Q: How does an antibody grip a surface where exposed hydrophobic side chains lie among charges and backbone groups that need hydrogen-bond partners? The target is a sigma factor-like helix-turn-helix DNA-binding protein from Actinomycetes.

Target sequence: EPSISTAPDRVAAVLGALPDNYRRILELRFLQTKSIKESAAELGVSVANAKVLQHRALRLAAQINEKGEP

Starting Fv: VH: QVQLQESGPGLVKPSETLSLTCTVSGGSIGNYFLSWIRQPPGKGLEWIGYILSGVYTNYNPSLKSRVTISVDTAKNQFSLNLNSVTAADTAVYYCARGKRSFLSMLSPNRAMAVWGQGTPVTVSS VL: DIVMTQSPLSLPVTPGEPASMSCRSSQSLETDDGINLLDWYLQKPGQSPQLLIYLVSNRASGVSDRFSGSGSGTNFTLKISRVEAEDVGVYYCMQSLRGLITFGPGTKVDIK

Here is the predicted structure of the unmutated complex.
Amino acid sequence: EPSISTAPDRVAAVLGALPDNYRRILELRFLQTKSIKESAAELGVSVANAKVLQHRALRLAAQINEKGEP
Amino acid sequence: QVQLQESGPGLVKPSETLSLTCTVSGGSIGNYFLSWIRQPPGKGLEWIGYILSGVYTNYNPSLKSRVTISVDTAKNQFSLNLNSVTAADTAVYYCARGKRSFLSMLSPNRAMAVWGQGTPVTVSS
Amino acid sequence: DIVMTQSPLSLPVTPGEPASMSCRSSQSLETDDGINLLDWYLQKPGQSPQLLIYLVSNRASGVSDRFSGSGSGTNFTLKISRVEAEDVGVYYCMQSLRGLITFGPGTKVDIK
């Protein structure tokens, strides 16, 4: 049986290419399912700033994902 | 028609390490939560842990000090190591794969959509 | 630690009739986005568990519309509108809040 080639692991590639703070907010919110309030506390920022950070992180993640692996 | 199949020894001695492998056929392991679950004889299900993207793990806190889950992308497999086993670790062990995509990371959904058939493991002298 | 309970633990049923079972959690399973992280699995005799309902009320692929889920917060219900012999097995609820997973103890459904 031939080895089944997996699709590129886009989650790891995208998260690895993010700045640390962008990666951390996405990890807290979506991998650990913490609330925005809990995430803000852990990052040492206001809730408003955590929301902005999350928005920017998602936007950059989408851009990285669209460009794909060379 | 993704299929998952557990493999490994059915008998392990106390204090040794239980090592199991889940082979995925007909589908990929990338961008999926890949989980291990066990069921002691006559009892309910107990989640052991999951891994995403080969690096992002969560483990059952009661087992965390003894558990490692890892991925071998070249073989389309993921594995469980459970250290220092005792009779309490006797169970049927299942592997499972969640729902696909980067959307799963953005979604809190951890549902386990596809399960292996299970492999019985007995811890005995 | 989130404790999951299910009632009844044993549910004798008659084919053709409705059946209902509940799942309760020690903490609300609702995220700050309003999503309740509760899933249901069925384990038929001698088989692996199979996903039945995810995120409270969404049927998994291939699951009969006789199954429906509802609830929020700490209280969730699974209903079978008309029981069939193939529905025999143990039904587990599962929570996944904060990325940590706990199963309930199961409701065993048997034909009377």
């Amino acid at each position: 049986e031939p080895s089944i080639s997996t699709a590129p692991d886009r989650v790891a590639a995208v998260l690895g290419a993010l700045p640390d703070n962008y990666r951390r907010i996405l990890e807290l919110r979506f991998l650990q399912t913490k609330s925005i309030k809990e995430s803000a506390a852990e990052l040492g920022v206001s809730v408003a700033n955590a929301k902005v950070l999350q928005h920017r992180a998602l936007r950059l993640a989408a851009q990285i994902n669209e460009k794909g692996e060379p | 028609q993704v299929q998952l199949q557990e493999s490994g020894p059915g008998l392990v001695k106390p204090s040794e390490t239980l090592s199991l492998t889940c082979t995925v056929s007909g589908g990929s392991i990338g961008n999926y939560f890949l989980s291990w679950i066990r069921q002691p004889p006559g009892k309910g299900l107990e989640w052991i842990g999951y891994i995403l993207s080969g690096v992002y793990t969560n483990y059952n806190p009661s087992l965390k000090s003894r558990v490692t889950i890892s991925v071998d992308t070249a073989k389309n497999q993921f594995s469980l190591n459970l250290n220092s086993v005792t009779a309490a670790d006797t169970a049927v062990y299942y592997c499972a794969r969640g729902k696909r995509s980067f959307l799963s990371m953005l979604s809190p959904n951890r549902a386990m959509a596809v399960w292996g058939q299970g492999t019985p493991v007995t811890v005995s002298s | 630690d989130i404790v999951m309970t299910q009632s009844p633990l044993s549910l004798p049923v008659t084919p053709g009739e409705p059946a209902s079972m509940s799942c309760r959690s020690s903490q609300s399973l609702e995220t700050d986005d309003g999503i309740n992280l509760l899933d249901w699995y069925l384990q038929k005799p001698g088989q692996s568990p199979q996903l039945l309902i995810y995120l409270v009320s969404n049927r998994a692929s291939g699951v009969s519309d006789r199954f429906s889920g509802s609830g929020s917060g700490t209280n969730f219900t699974l209903k079978i509108s008309r029981v069939e012999a193939e529905d025999v097995g143990v039904y587990y609820c599962m929570q996944s809040l904060r990325g940590l997973i706990t199963f309930g103890p199961g409701t065993k459904v048997d034909i009377k």

A: It has to cover the greasy patches without stranding the polar groups beside them. All structures and binding effects here are computed, not measured. Numbering is sequential along each chain; antibody residues carry VH or VL, and unlabelled residues are the target's.

Q: What does VH G27W/L106Y with VL D32M/D33W do?

A: It ranks worse than the starting baseline. Originally VH L106 rests against F30, and both VL aspartates form salt bridges with R29. Replacing those charges with bulk may hurt, but the mutant cannot be placed reliably, so its contacts are unknown.

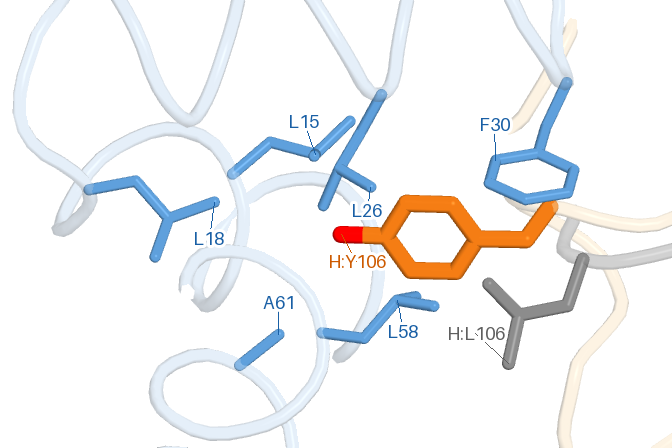
VH L106Y is overlaid on the earlier pose near L26, F30 and L58, with the old side chain gray, the new one orange and target residues blue. In every panel, a dashed line is a polar contact in that particular model; some don't hold up in repeat predictions, and the text doesn't count them.

Q: And VH N31D/L106M?

A: Predicted binding is improved, making this the baseline. In CDR-H1, VH D31 keeps the hydrogen bonds to the R10 and V11 backbone and adds one from its own backbone to D9, despite their like charges. In CDR-H3, VH M106 reaches L26 and L58 as well as F30, perhaps because methionine is longer and more flexible. Either mutation could be responsible.

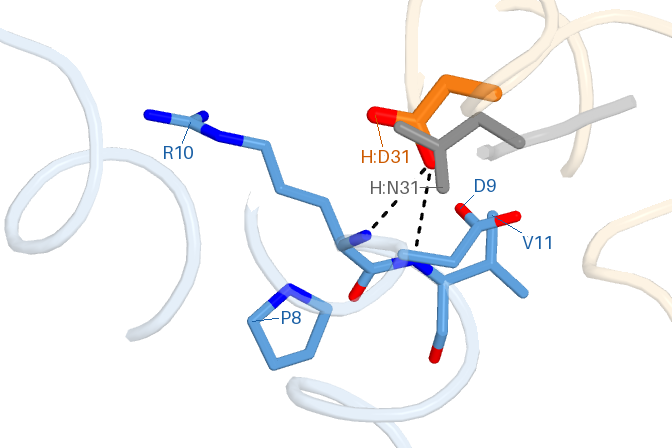
VH N31D is shown with P8, D9, R10 and V11.

Q: What about VH G30S/G54N/S101E with VL D33E?

A: A predicted gain, and all are kept. The longer VL E33 makes a salt bridge to R29 that the aspartate no longer holds in the baseline. VH E101 grazes V11, while VH S30 and VH N54 have no stable partner. The pose also shifts, bringing VH V55 onto A12 and VL L37 onto T33, so the credit cannot be assigned.

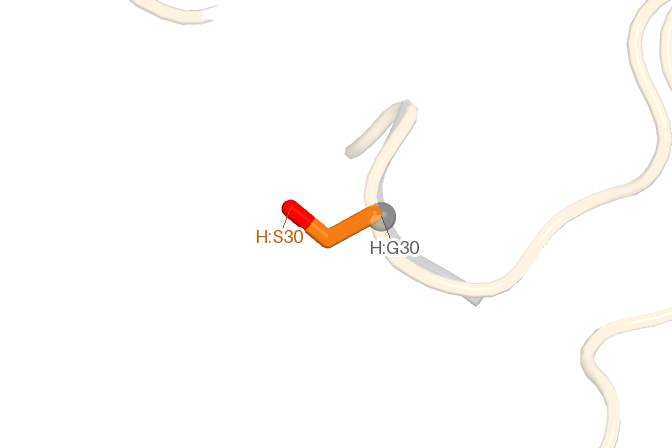
VH G30S is shown with the old binder overlaid on the new pose and no target residue near enough to draw.

Q: How does VH R110S fare?

A: It ranks worse. This CDR-H3 arginine donates hydrogen bonds to the backbone of F30 and L31. Serine, probably too short to reach, loses them, and the pose moves.

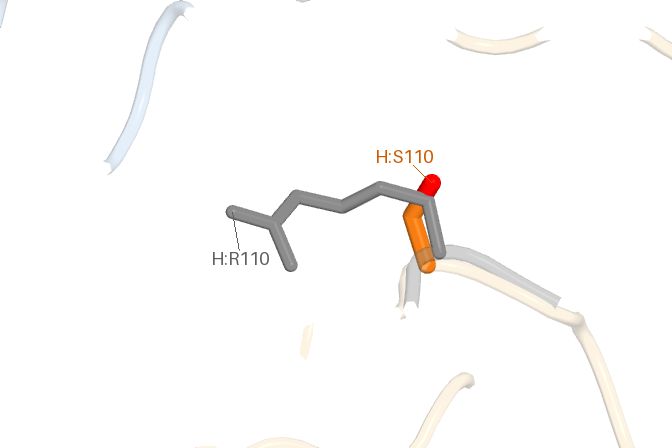
VH R110S is shown with the old binder overlaid on the new pose and no target residue within drawing range.

Q: And VH D31F/Y56T/S104K with VL L97I?

A: Predicted binding is reduced. VH F31 lies against R10 and V11, but its ring cannot hydrogen-bond to their backbone. VH T56 only brushes L31, where tyrosine covers L31 and Q32. VH R110 also loses its bond to L31 in the shifted pose. Any of these could contribute.

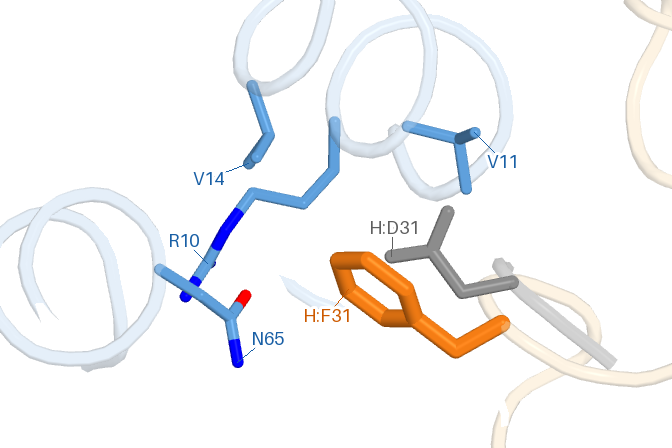
VH D31F is shown in the new pose with R10, V11, V14 and N65.

Q: What happens with VH R110H?

A: A large predicted loss, with no dependable pose. Histidine presumably cannot reproduce arginine's reach to the F30 and L31 backbone. Together with the serine result, this argues for a long hydrogen-bond donor, though it does not explain why histidine fares worse.

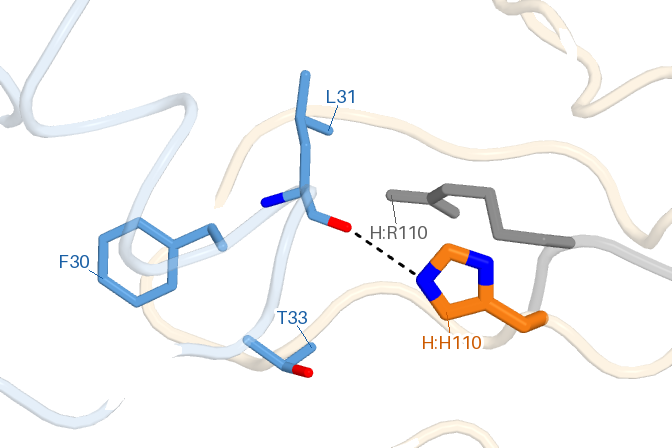
VH R110H is shown with F30, L31 and T33.

Q: What about VH S53Y with VL T31N/L37I/L97Y?

A: This mutant ranks worse. VH Y53 gains packing against A12, but the mutated VL positions all lose touch with T33. As the pose shifts, hydrogen bonds from VH R110 to L31 and VL R98 to Q32 disappear. The added packing apparently cannot compensate.

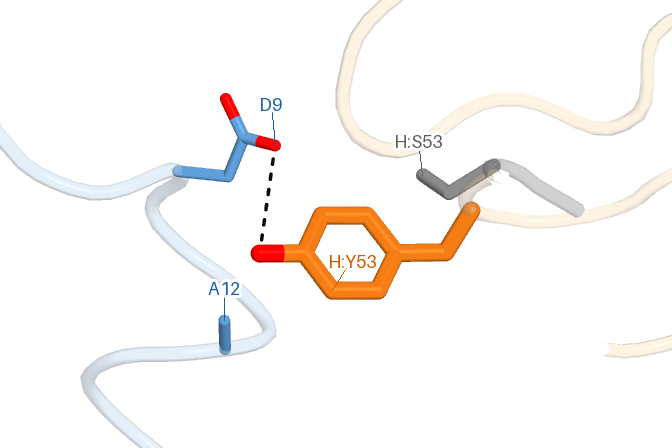
VH S53Y is shown in the new pose with D9 and A12.

Q: And VH F33W?

A: It ranks better and joins the baseline. Phenylalanine at this CDR-H1 position scarcely reaches L31, whereas tryptophan packs against it. The gain belongs to this mutation alone, probably because the larger ring buries more of the leucine.

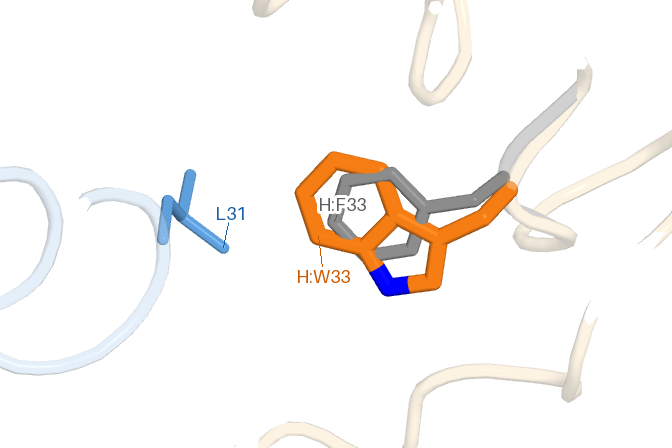
VH F33W is shown in the new pose with L31.

Q: What does VH D31N/W33F do?

A: Predicted binding is reduced. Asparagine removes the like-charge pairing with D9 and still bonds to nearby backbone, but phenylalanine gives up the L31 packing. Given the preceding mutant, the smaller ring is the likely cause; asparagine's own effect is unresolved.

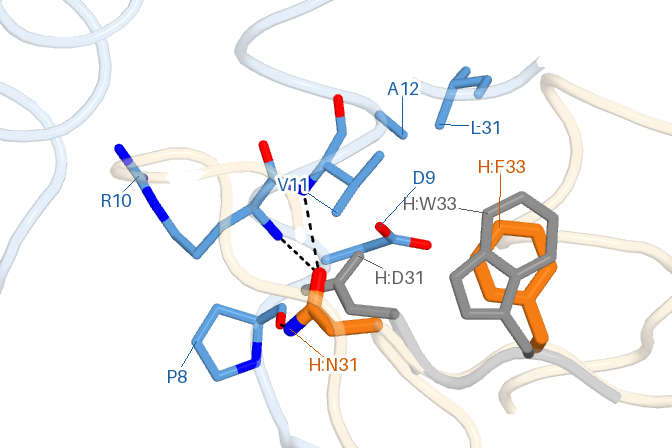
VH D31N/W33F is shown with D9, R10, V11 and L31.

Q: How about VH Y50R/S53T/S107Y with VL D32A?

A: It ranks far worse, and no reliable pose shows why. In the baseline these VH residues only skim L31, A12 and F30, so extra charge or bulk may fit poorly. Alanine also cannot make the side-chain hydrogen bond from VL D32 to the I36 backbone.

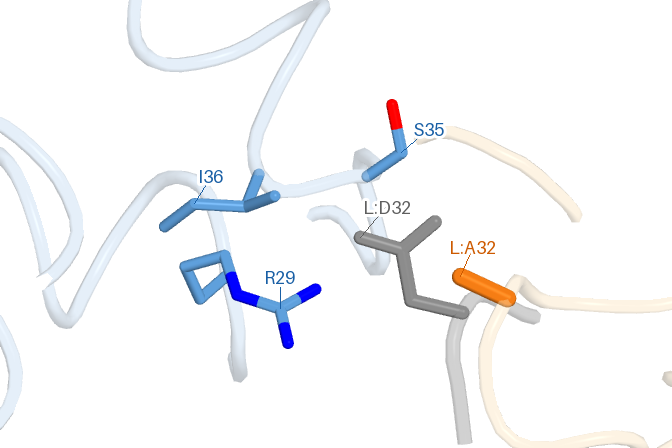
VL D32A is shown with R29, S35 and I36.

Q: And VH L52F with VL R98A?

A: A predicted loss. VH F52 adds V11 to its L31 contact. In CDR-L3, VL A98 keeps its backbone bond to T33 but loses the E38 salt bridge and the Q32 backbone bond as the pose changes. Those polar losses plausibly outweigh the new packing.

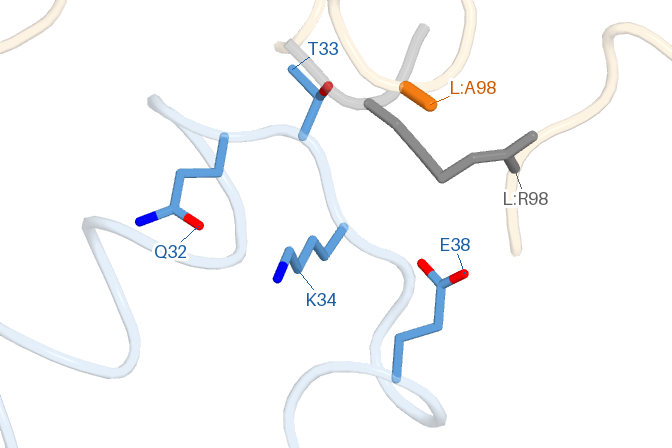
VL R98A is shown with Q32, T33, K34 and E38.

Q: What comes of VH W33F/N54G/R100N with VL R98G?

A: Predicted binding is reduced. VH F33 leaves L31, and VL G98, like alanine, cannot pair with E38. The shifted pose offers new contacts, including a hydrogen bond from VH Y56 to E27, but seemingly too little in return.

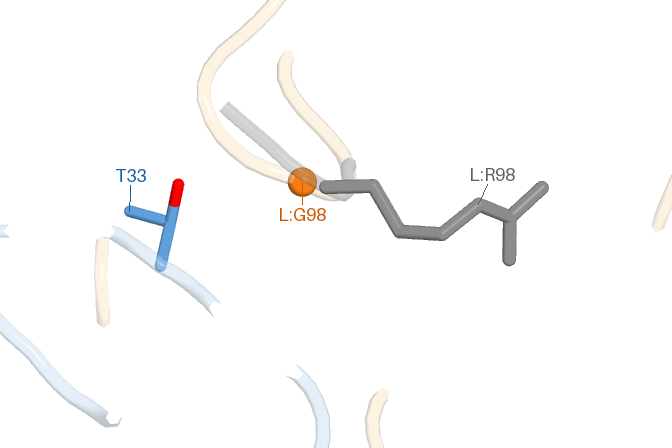
VL R98G is shown in the new pose with T33.

Q: What about VL D32S?

A: It ranks worse. Serine at this CDR-L1 position still sits against S35 but drops aspartate's hydrogen bond to the I36 backbone. Contacts from VH M106 to L31 and VL R98 to Q32 also go, suggesting that a hold on I36 steadies the wider interface.

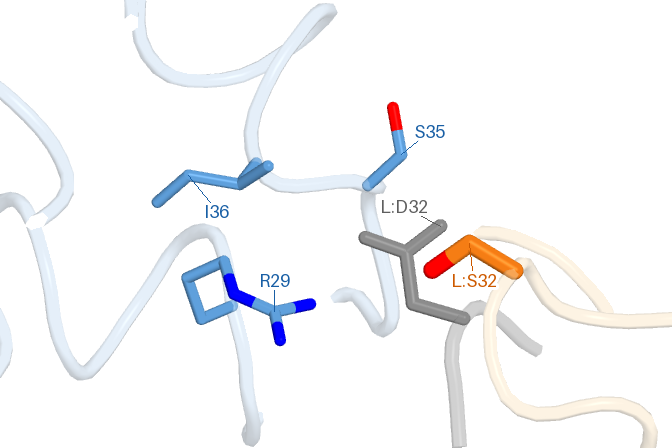
VL D32S is shown with R29, S35 and I36.

Q: And VH P108T with VL D32G?

A: A predicted gain, giving a new baseline. VH T108 nestles against F30 and T33, where proline merely grazes T33. VL G32 loses aspartate's contacts, but the pose shifts and neighbouring VL T31 bonds backbone to backbone with I36. Glycine's flexibility may permit this replacement, which the serine mutant lacks, although neither mutation is tested alone.

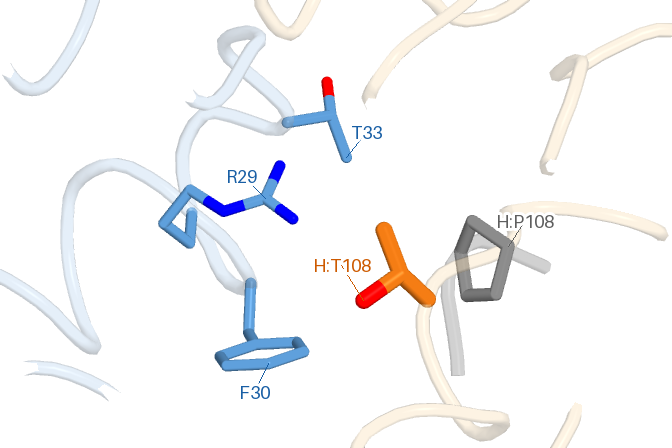
VH P108T is shown with R29, F30 and T33.

Q: How does VH D31G/Y50F with VL E33F/L97D fare?

A: Predicted binding is greatly reduced. VL F33 gains packing against R29 and F30, and VL D97 hydrogen-bonds to T33. However, VH G31 loses the bonds to the R10 and V11 backbone, VL T31 releases I36, and VH V55 leaves V11 and L31. Losing anchors on both chains probably dominates.

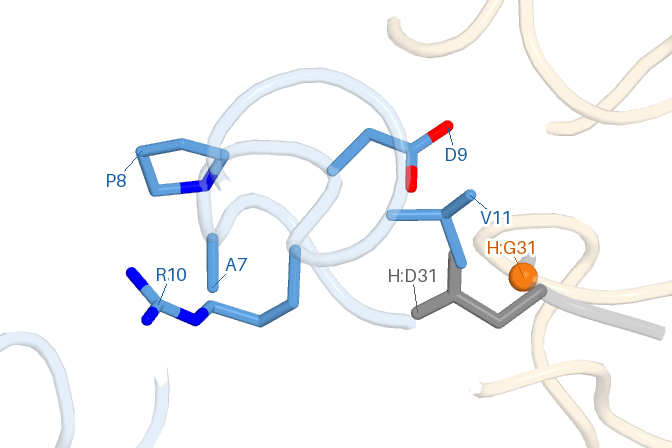
VH D31G is shown with P8, D9, R10 and V11.

Q: Which design ranks best overall?

A: The one carrying VH G30S/N31D/F33W/G54N/S101E/L106M/P108T and VL D32G/D33E. It ranks far better than the start, with moderate confidence in its predicted interface. In this pose VH S30 and VH N54 both hydrogen-bond to D9.

Its sequence is: VH: QVQLQESGPGLVKPSETLSLTCTVSGGSISDYWLSWIRQPPGKGLEWIGYILSNVYTNYNPSLKSRVTISVDTAKNQFSLNLNSVTAADTAVYYCARGKREFLSMMSTNRAMAVWGQGTPVTVSS VL: DIVMTQSPLSLPVTPGEPASMSCRSSQSLETGEGINLLDWYLQKPGQSPQLLIYLVSNRASGVSDRFSGSGSGTNFTLKISRVEAEDVGVYYCMQSLRGLITFGPGTKVDIK

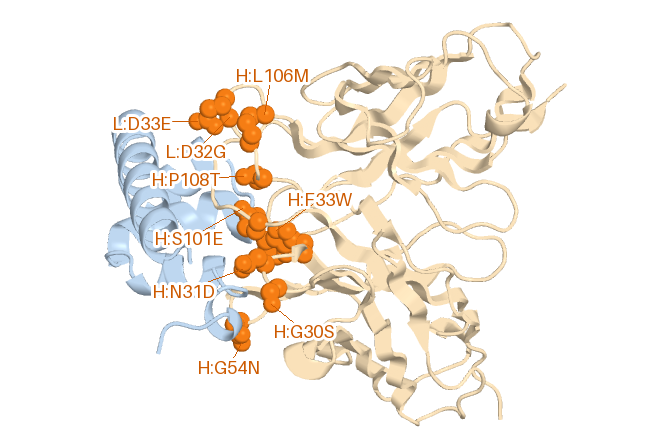
The whole final complex is shown with the target pale blue, the binder pale orange and side chains that differ from the start as orange spheres.

Q: So what does this target want from a binder?

A: The predictions favor hydrophobic cover held in place by hydrogen bonds to the target's backbone. The clearest evidence, from single mutations, supports arginine at VH 110 for the F30 and L31 backbone, tryptophan at VH 33 over L31, and a CDR-L1 bond to I36, supplied by VL D32 or, in the final design, the VL T31 backbone.

Combined mutants suggest a small hydrogen-bonding side chain at VH 31 beside R10 and V11, tyrosine at VH 56 over L31 and Q32, threonine at VH 108 against F30 and T33, and arginine at VL 98 facing E38. In the final model, the aliphatic VH V55 and VH L103 cover the patch around V11, while the CDR-L3 backbone holds Q32 and T33.

The predictions disfavor shortening either arginine or trading polar anchors for aromatic bulk: several mutants gain packing that way and still rank worse.